Q: The target is a CobQ/CobB/MinD/ParA nucleotide binding domain-containing protein from Actinomycetes.

Target sequence: MIPVLSGSPGAGASLVTAVLSDALSSLRQRVLLVDTAEPARSGLATAAPVEGPAEAGPHESVRVRHSWRDESTVLARLETELPVLTPGMVPPPRFFKPTSGALDVTVVDIGHDAWRMAAHPLAGPGAWLRSGSPPVRPVLVCRASRPSLSQAEQVLARLEAWNEAGVITLPIQLVVVGAWSWPAGVAGAAGRRMAALLEETVFLPHDSTMAVEGITTEPVPKRVRAAITPLLSRWGLVASSPVTSRRAVRRRNRKESSA

Starting minibinder: MSEERYEELKENVKKFFKQFKKLQEKGINIDPEELRELVEDAEKYIRSFYGADDEDFDPFDEIWIVLNRNEDLKEELFGF

Backbone model:
Amino acid sequence: MIPVLSGSPGAGASLVTAVLSDALSSLRQRVLLVDTAEPARSGLATAAPVEGPAEAGPHESVRVRHSWRDESTVLARLETELPVLTPGMVPPPRFFKPTSGALDVTVVDIGHDAWRMAAHPLAGPGAWLRSGSPPVRPVLVCRASRPSLSQAEQVLARLEAWNEAGVITLPIQLVVVGAWSWPAGVAGAAGRRMAALLEETVFLPHDSTMAVEGITTEPVPKRVRAAITPLLSRWGLVASSPVTSRRAVRRRNRKESSA
Amino acid sequence: MSEERYEELKENVKKFFKQFKKLQEKGINIDPEELRELVEDAEKYIRSFYGADDEDFDPFDEIWIVLNRNEDLKEELFGF
């Protein structure tokens, strides 16, 4: 399970979630893509061409709509007729699962303010950070700037006690959106918690089409998906067949080592 | 379940969330042991209330369902 949260406003959690989902789908994984955002504020609102059924959540005015982004990706989004959908109205994780179909991986867009969510990680969208089996792989998203790093540090600071209590899993991966590398002097300004994530940081380059159009029914650009693929390799998520994929992965890793 | 039993559940959910809110006001200074004890107490109560000990039962999902079904509790605890 891969929950994705923005460390600062507008950092791009929806973008990273779509990139992960499309990369996993291209590797023949059956993906559940979860969007916990308020419907009017969702970065995934136009991400699925094929609309499917809706089921009521525990809140009488909130429903979970399942849609197909592609043949191996189900998108689960919230619907409400209320003018506002607060973090407290987000259903528990089990209400996002489709009633049928096998799934290999779940990718979650934490579509609410991560600072406020981190104050109560047991409730609403924070429930996706809860420690369990199989392990949770939370991803923190920020921009390549001092303010974004500082705000992301504060999110980690709120989550730290919950992690030490064994309740949630801290983000294990940093993704930076809209840059190839850290600008000079920015990485050196990282707090101690963010500093622990810097070495393995994945950079997603700026893409002008995605910046203008957002996430559409079209797959994210191959160039952007390629930037996330090394992370999926490190997590062992690149195999399409256990026997064939293990041999292919071992040969590629030896070639990379030799170069 | 009876109306009286459900009101008991609502009162205890409200009590746990008030305690969680007080802990979160400490921000980064939250004591992880105090937090863990509160989480465990809430879990134990909910499991006992429903008579459910299996691993597929998630006590915090049930707590969250109570809040989702009760706008007045949510407004009292969170201000919205």

A: All structures here are computed, and every verdict on binding comes from a prediction of the interface rather than a measurement.

Q: The first design changes the binder's Ile28 to Pro and Asn68 to Met. Ile28, in a loop, touches target Ala157. Asn68, in helix 3, meets target Pro58, His59 and Met89 and hydrogen-bonds to the Gly88 backbone. What happens?

A: Computed binding goes up, making this the baseline. Pro28 only grazes Ala157, while Met68 lies against Pro58, Met89 and Pro91. A flexible hydrophobic side chain probably suits that greasy patch, though either substitution could contribute.

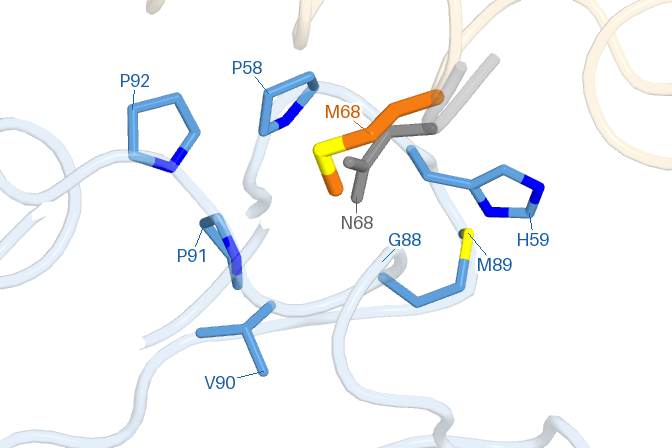
Asn68 to Met near target Pro58, Met89 and Pro91, with the old side chain gray, the new one orange and target residues blue. Here and below, any dashes link polar atoms that lie close in one sampled model; the text follows the consensus of the predictions, so the two can differ.

Q: What about returning Met68 to Asn, with Phe80 to Leu at the binder's tip, which rests on target Thr86?

A: This comes out behind in the prediction. Leu80 keeps the Thr86 contact, but Asn68 trades Pro91 for His59, and binder Trp64 loses its hydrogen bond to the target's Gly88 backbone. Reduced nonpolar packing may be responsible.

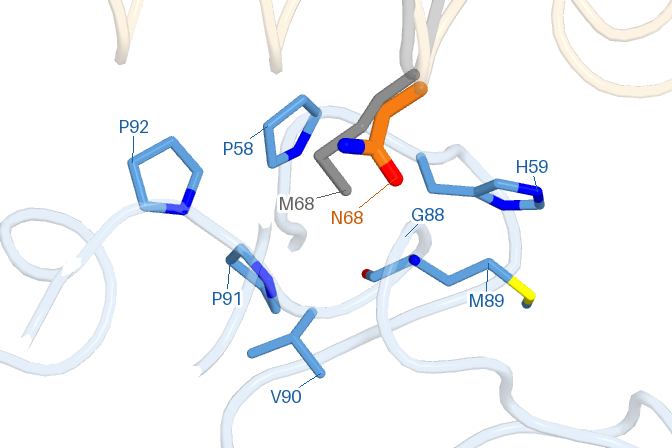
Met68 to Asn beside target Pro58, His59, Met89 and Pro91.

Q: Suppose Met68 to Asn comes with Trp64 to Phe? Trp64, also in helix 3, touches target Ala123 besides bonding to Gly88.

A: The pair is predicted to bind worse. Phe64 reaches target Leu122 and Ala123 but lacks the ring NH needed for that bond, and Asn68 retains only Pro58. Both changes plausibly loosen the helix's hold.

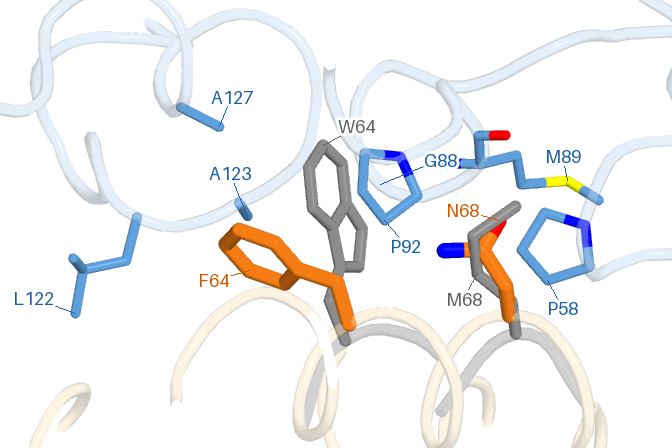
Trp64 to Phe and Met68 to Asn, with target Pro58, Gly88, Leu122 and Ala123.

Q: Next come Leu35 to Glu, Asp61 to Ser, Met68 to His and Glu71 to Gln. In helix 2, Leu35 contacts target Ala161, Trp162 and Ala165. Asp61 touches target Pro92 and pairs with Arg94 and Arg130, while Glu71, in helix 4, hydrogen-bonds to target His59.

A: The predicted loss is large, and no reliable binding arrangement emerges. Putting a charge on a hydrophobic patch while removing salt bridges could explain it, but the four effects cannot be separated.

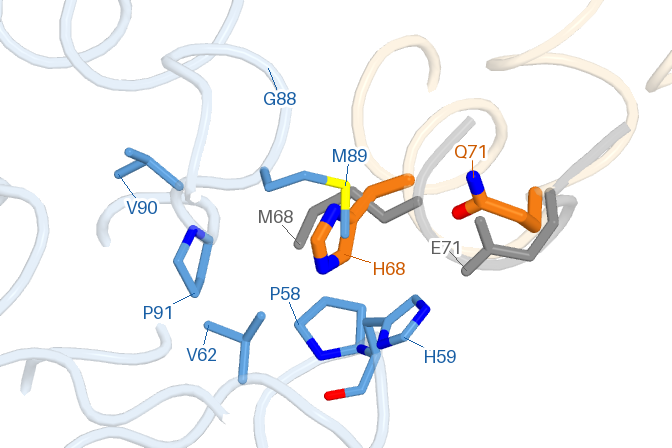
Met68 to His and Glu71 to Gln, overlaid on the earlier pose near target Pro58, His59 and Met89.

Q: How about Asp58 to Trp with Met68 to Ala? The binder's Asp58 sits in a loop and forms a salt bridge with target Arg130.

A: Computed binding goes down. Trp58 leans on Arg130 without complementing its charge, and Ala68 hardly reaches target Pro58 and His59. Both the lost ion pair and the shortened side chain are plausible costs.

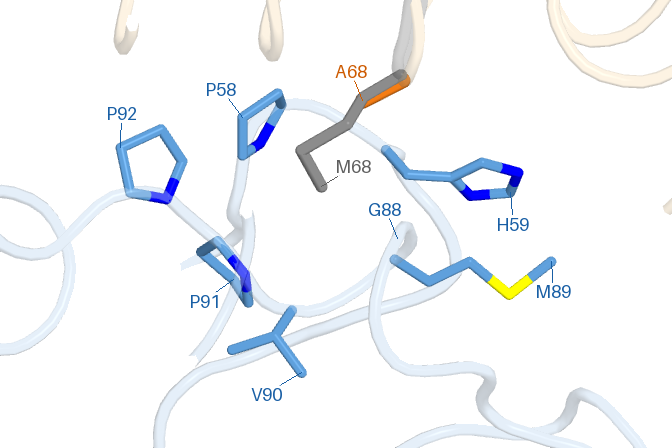
Met68 to Ala near target Pro58, His59 and Met89.

Q: And Val39 to Gly with Phe80 to Arg? Val39, in helix 2, touches target Val167, and Phe80 meets Thr86.

A: They are predicted to be damaging. Neither new residue holds a lasting contact, and binder Ile30 and Pro32 leave target Ala161. Glycine may also destabilize the helix.

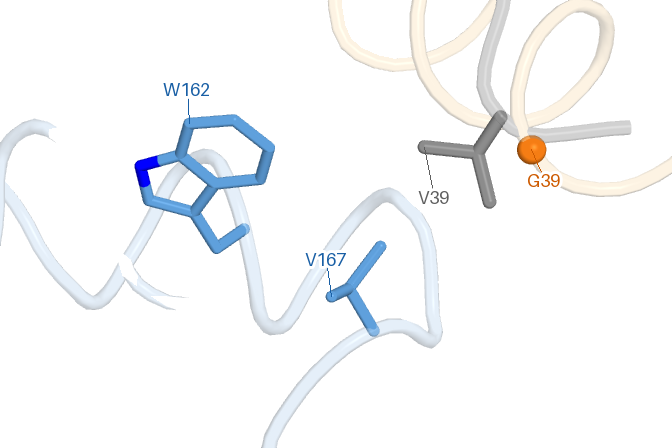
Val39 to Gly beside target Trp162 and Val167.

Q: Another design combines Gln24 to Asp, Leu35 to Phe, Ile65 to Val and Glu71 to Gln. Gln24, in helix 1, touches target Ala119 and His120, bonding to the former's backbone. Ile65 contacts target Pro58, Pro92 and Phe95. Leu35 and Glu71 sit as before.

A: It falls behind in the prediction. Asp24 and Gln71 merely brush target His120 and His59, respectively, and Val65 keeps only Phe95. Phe35 meets target Leu122 and Trp162 but leaves both alanines. Poorer fit at several sites seems likely.

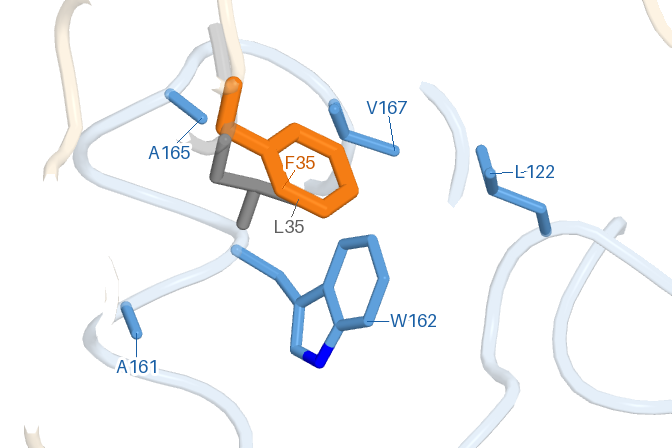
Leu35 to Phe among target Leu122, Ala161, Trp162 and Ala165.

Q: What of Phe20 to Tyr with Glu71 to Ser? Phe20, in helix 1, lies against target Leu122 and Trp162, and Glu71 bonds to His59.

A: Computed binding is essentially unchanged, so the baseline stays. Tyr20 preserves both contacts and adds a hydrogen bond to target His120, while Ser71 lets go of His59. Keeping the aromatic ring may be what matters.

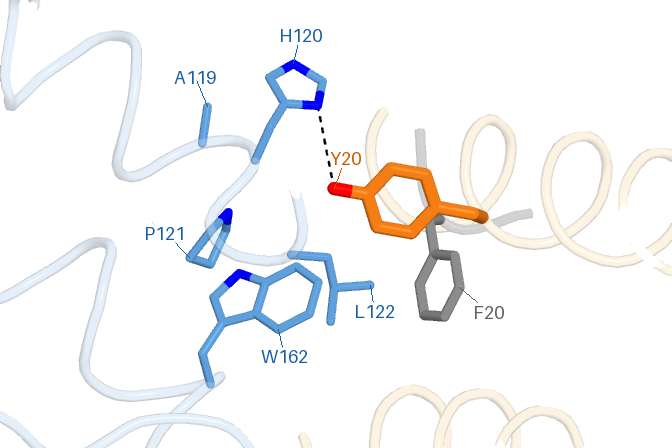
Phe20 to Tyr near target His120, Leu122 and Trp162.

Q: And Phe20 to Tyr with Glu71 to Ala?

A: That is predicted to be tolerated too, without a gain. Tyr20 packs as before but makes no hydrogen bond, and Ala71 has no stable partner. This suggests Glu71's bond to target His59 is dispensable.

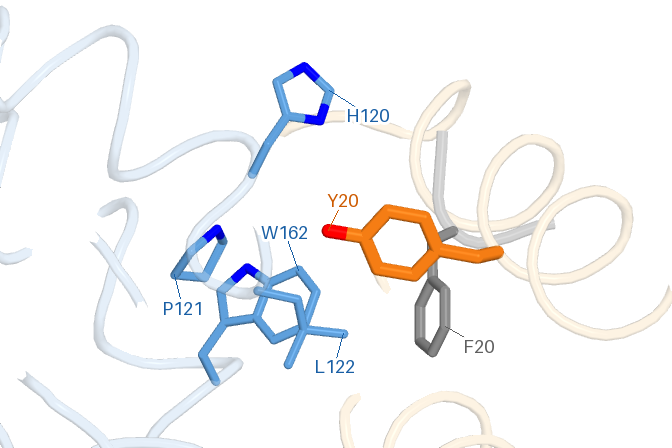
Phe20 to Tyr with target His120, Leu122 and Trp162.

Q: What if Glu71 to Ala accompanies Glu62 to Ala? Glu62, in helix 3, forms a salt bridge with target Arg94.

A: That is a predicted loss. The binder shifts, neither alanine keeps a contact, and binder Asp61 separates from target Arg130. Since Ala71 is tolerated alongside Tyr20, losing Glu62's charge is the likelier cause.

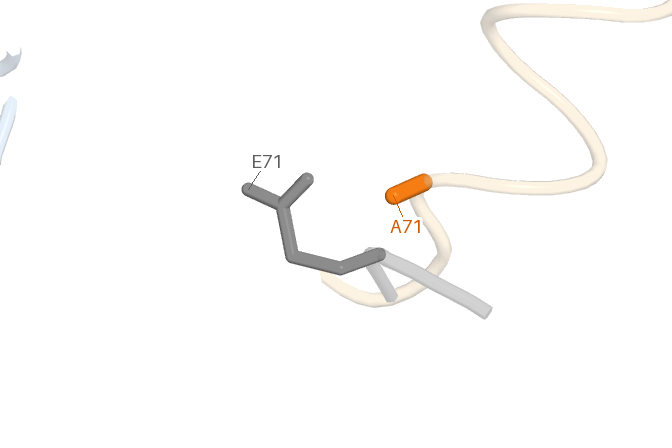
Glu71 to Ala, with the old binder overlaid on the new pose and no target residue near enough to draw.

Q: Consider Phe17 to Gln with Asp58 to Trp. Phe17, in helix 1, touches target His120, and Asp58 pairs with Arg130.

A: Computed binding drops sharply, leaving no trustworthy pose. Both designs containing Trp58 fare worse, consistent with a useful salt bridge, but removing Phe17's ring may also disturb the interface or the binder's fold.

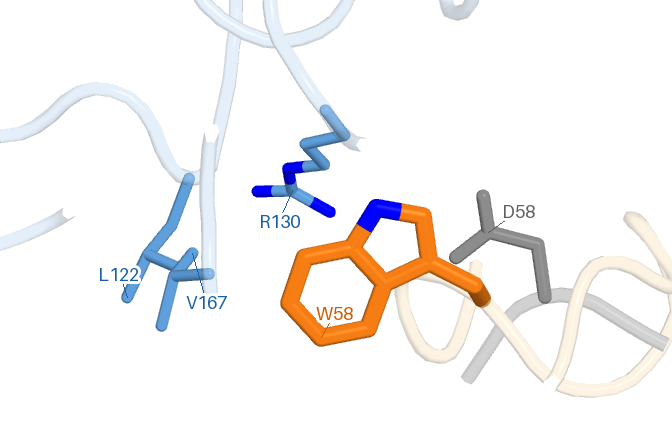
Asp58 to Trp near target Leu122, Arg130 and Val167.

Q: How does Phe17 to Tyr fare with Phe78 to Glu? Phe17 meets target His120, while Phe78, in helix 4, has no consistent target contact in the baseline.

A: This is predicted to bind better and becomes the baseline. Neither new residue engages the target steadily here, so the contacts do not explain the gain.

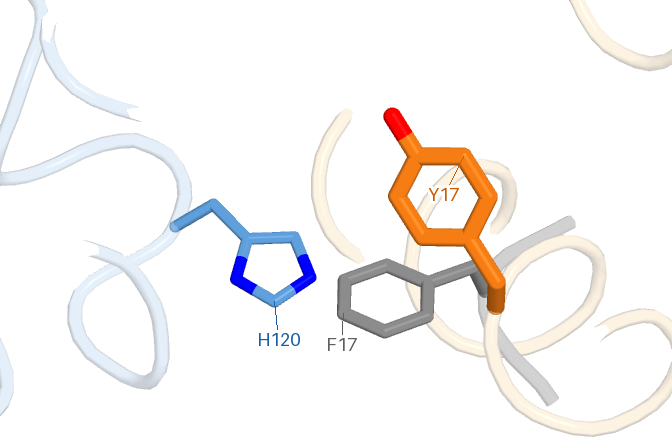
Phe17 to Tyr beside target His120.

Q: Now take Met68 to Ile and Glu71 to Gly. Met68 covers target Pro58, Met89, Pro91 and Pro92, and Glu71 still bonds to His59.

A: The prediction stays about level, and neither is kept. Ile68 contacts Pro58, His59 and Met89, while Gly71 has no regular partner. Another sizable hydrophobic residue apparently serves at 68.

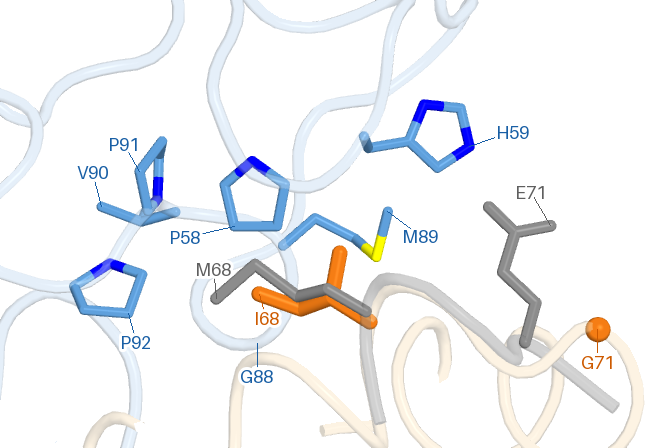
Met68 to Ile and Glu71 to Gly near target Pro58, His59 and Met89.

Q: What about Gln24 to Ala and Lys74 to Asn? Gln24 rests on target Ala119 and His120, and Lys74, in helix 4, skims target Gly88 and Met89.

A: They give a predicted gain and carry forward. Ala24 lightly touches target Ala119 and Trp162, and Asn74 grazes His59. Such faint contacts leave the reason unclear, although alanine may stabilize helix 1.

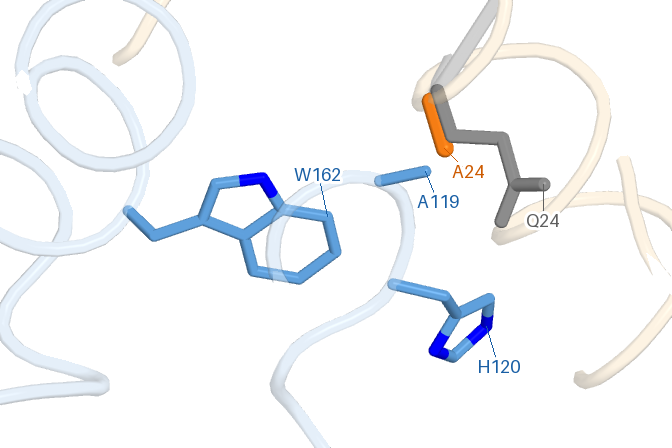
Gln24 to Ala with target Ala119, His120 and Trp162.

Q: Then Leu73 to Phe and Asn74 to Leu? Leu73 has no persistent target contact, and Asn74 just reaches target His59.

A: Computed binding hardly moves, so the baseline holds. Phe73 remains unengaged. Leu74 settles against target His59 and Met89, but binder Leu77 leaves target Gly88, perhaps offsetting that.

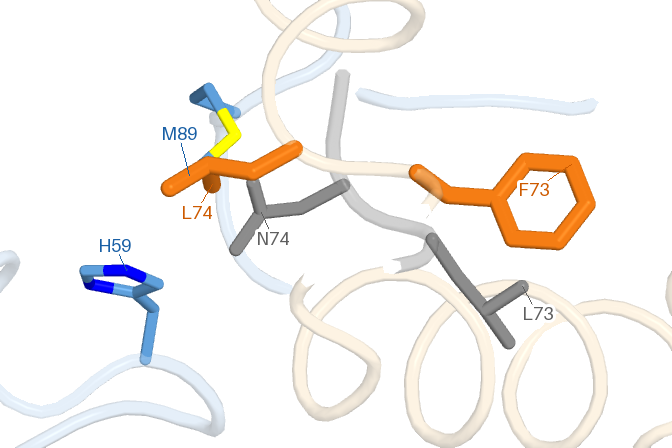
Asn74 to Leu and Leu73 to Phe near target His59 and Met89.

Q: What happens with Ala42 to Ser and Ser48 to Glu? Both lie in helix 2, without steady target contacts.

A: The design comes out far behind in the prediction. The new residues stay off the target, yet binder Phe20 loses target His120 and Trp162, and binder Pro28 loses Ala157. The effect looks indirect, possibly through altered packing of the binder's helices.

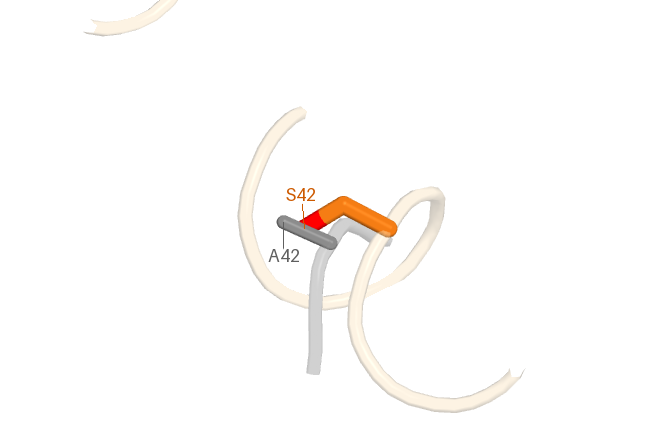
Ala42 to Ser, with the old binder overlaid on the new pose and no target residue within drawing range.

Q: How about Lys21 to Leu, Leu35 to Ile, Glu71 to Leu and Asn74 to Leu? Lys21 brushes target His120, and Leu35 touches Trp162 and Ala165. Glu71 now lacks a stable contact, and Asn74 grazes target His59.

A: The set is predicted to be advantageous and is kept. Leu21 still only brushes His120, while Ile35 adds target Ala161. Leu71 meets target His59, Leu82 and Met89, and Leu74 joins it on Met89. Broader hydrophobic coverage probably helps, though no single substitution can be credited.

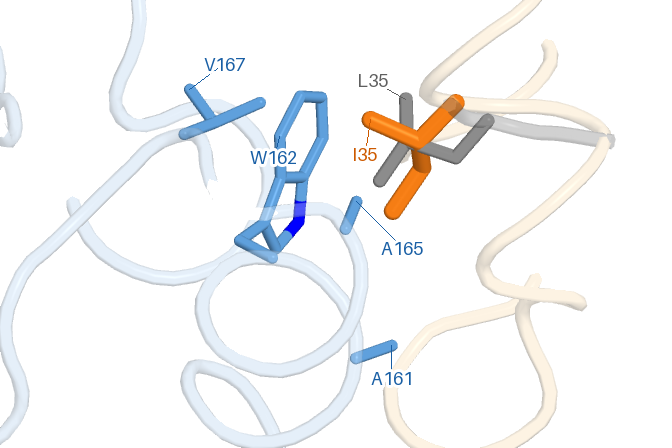
Leu35 to Ile among target Ala161, Trp162, Ala165 and Val167.

Q: Which design is best overall?

A: That last one, which has a confidently modelled interface and is predicted to bind far better than the start. It carries Tyr17, Leu21, Ala24, Pro28, Ile35, Met68, Leu71, Leu74 and Glu78.

Its sequence: MSEERYEELKENVKKFYKQFLKLAEKGPNIDPEEIRELVEDAEKYIRSFYGADDEDFDPFDEIWIVLMRNLDLLEELEGF

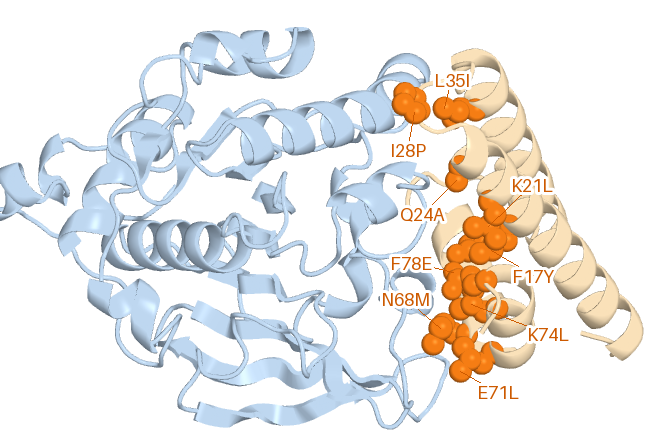
The final complex, with the target pale blue, the binder pale orange and side chains that differ from the start as orange spheres.

Q: What does this target want from a binder?

A: The predictions favor hydrophobic coverage of two patches. Around target Pro58, Met89 and Pro91, that means binder Trp64, which also hydrogen-bonds to the target backbone, Ile65, Met or Ile at 68, and leucines at 71 and 74. Along target His120, Leu122 and Ala161 to Ala165, it means aromatic rings at binder positions 17 and 20 and an aliphatic residue at 35. Acidic residues at binder positions 58, 61 and 62 appear to suit target Arg94 and Arg130, although Glu62's bridge is absent from the final model.

The predictions argue against removing those charges, placing small or polar residues at 68, putting charge or extra bulk at 35, or glycine at 39. They also caution against treating positions 42 and 48 as free to change. Because the substitutions come in groups, each preference remains an inference.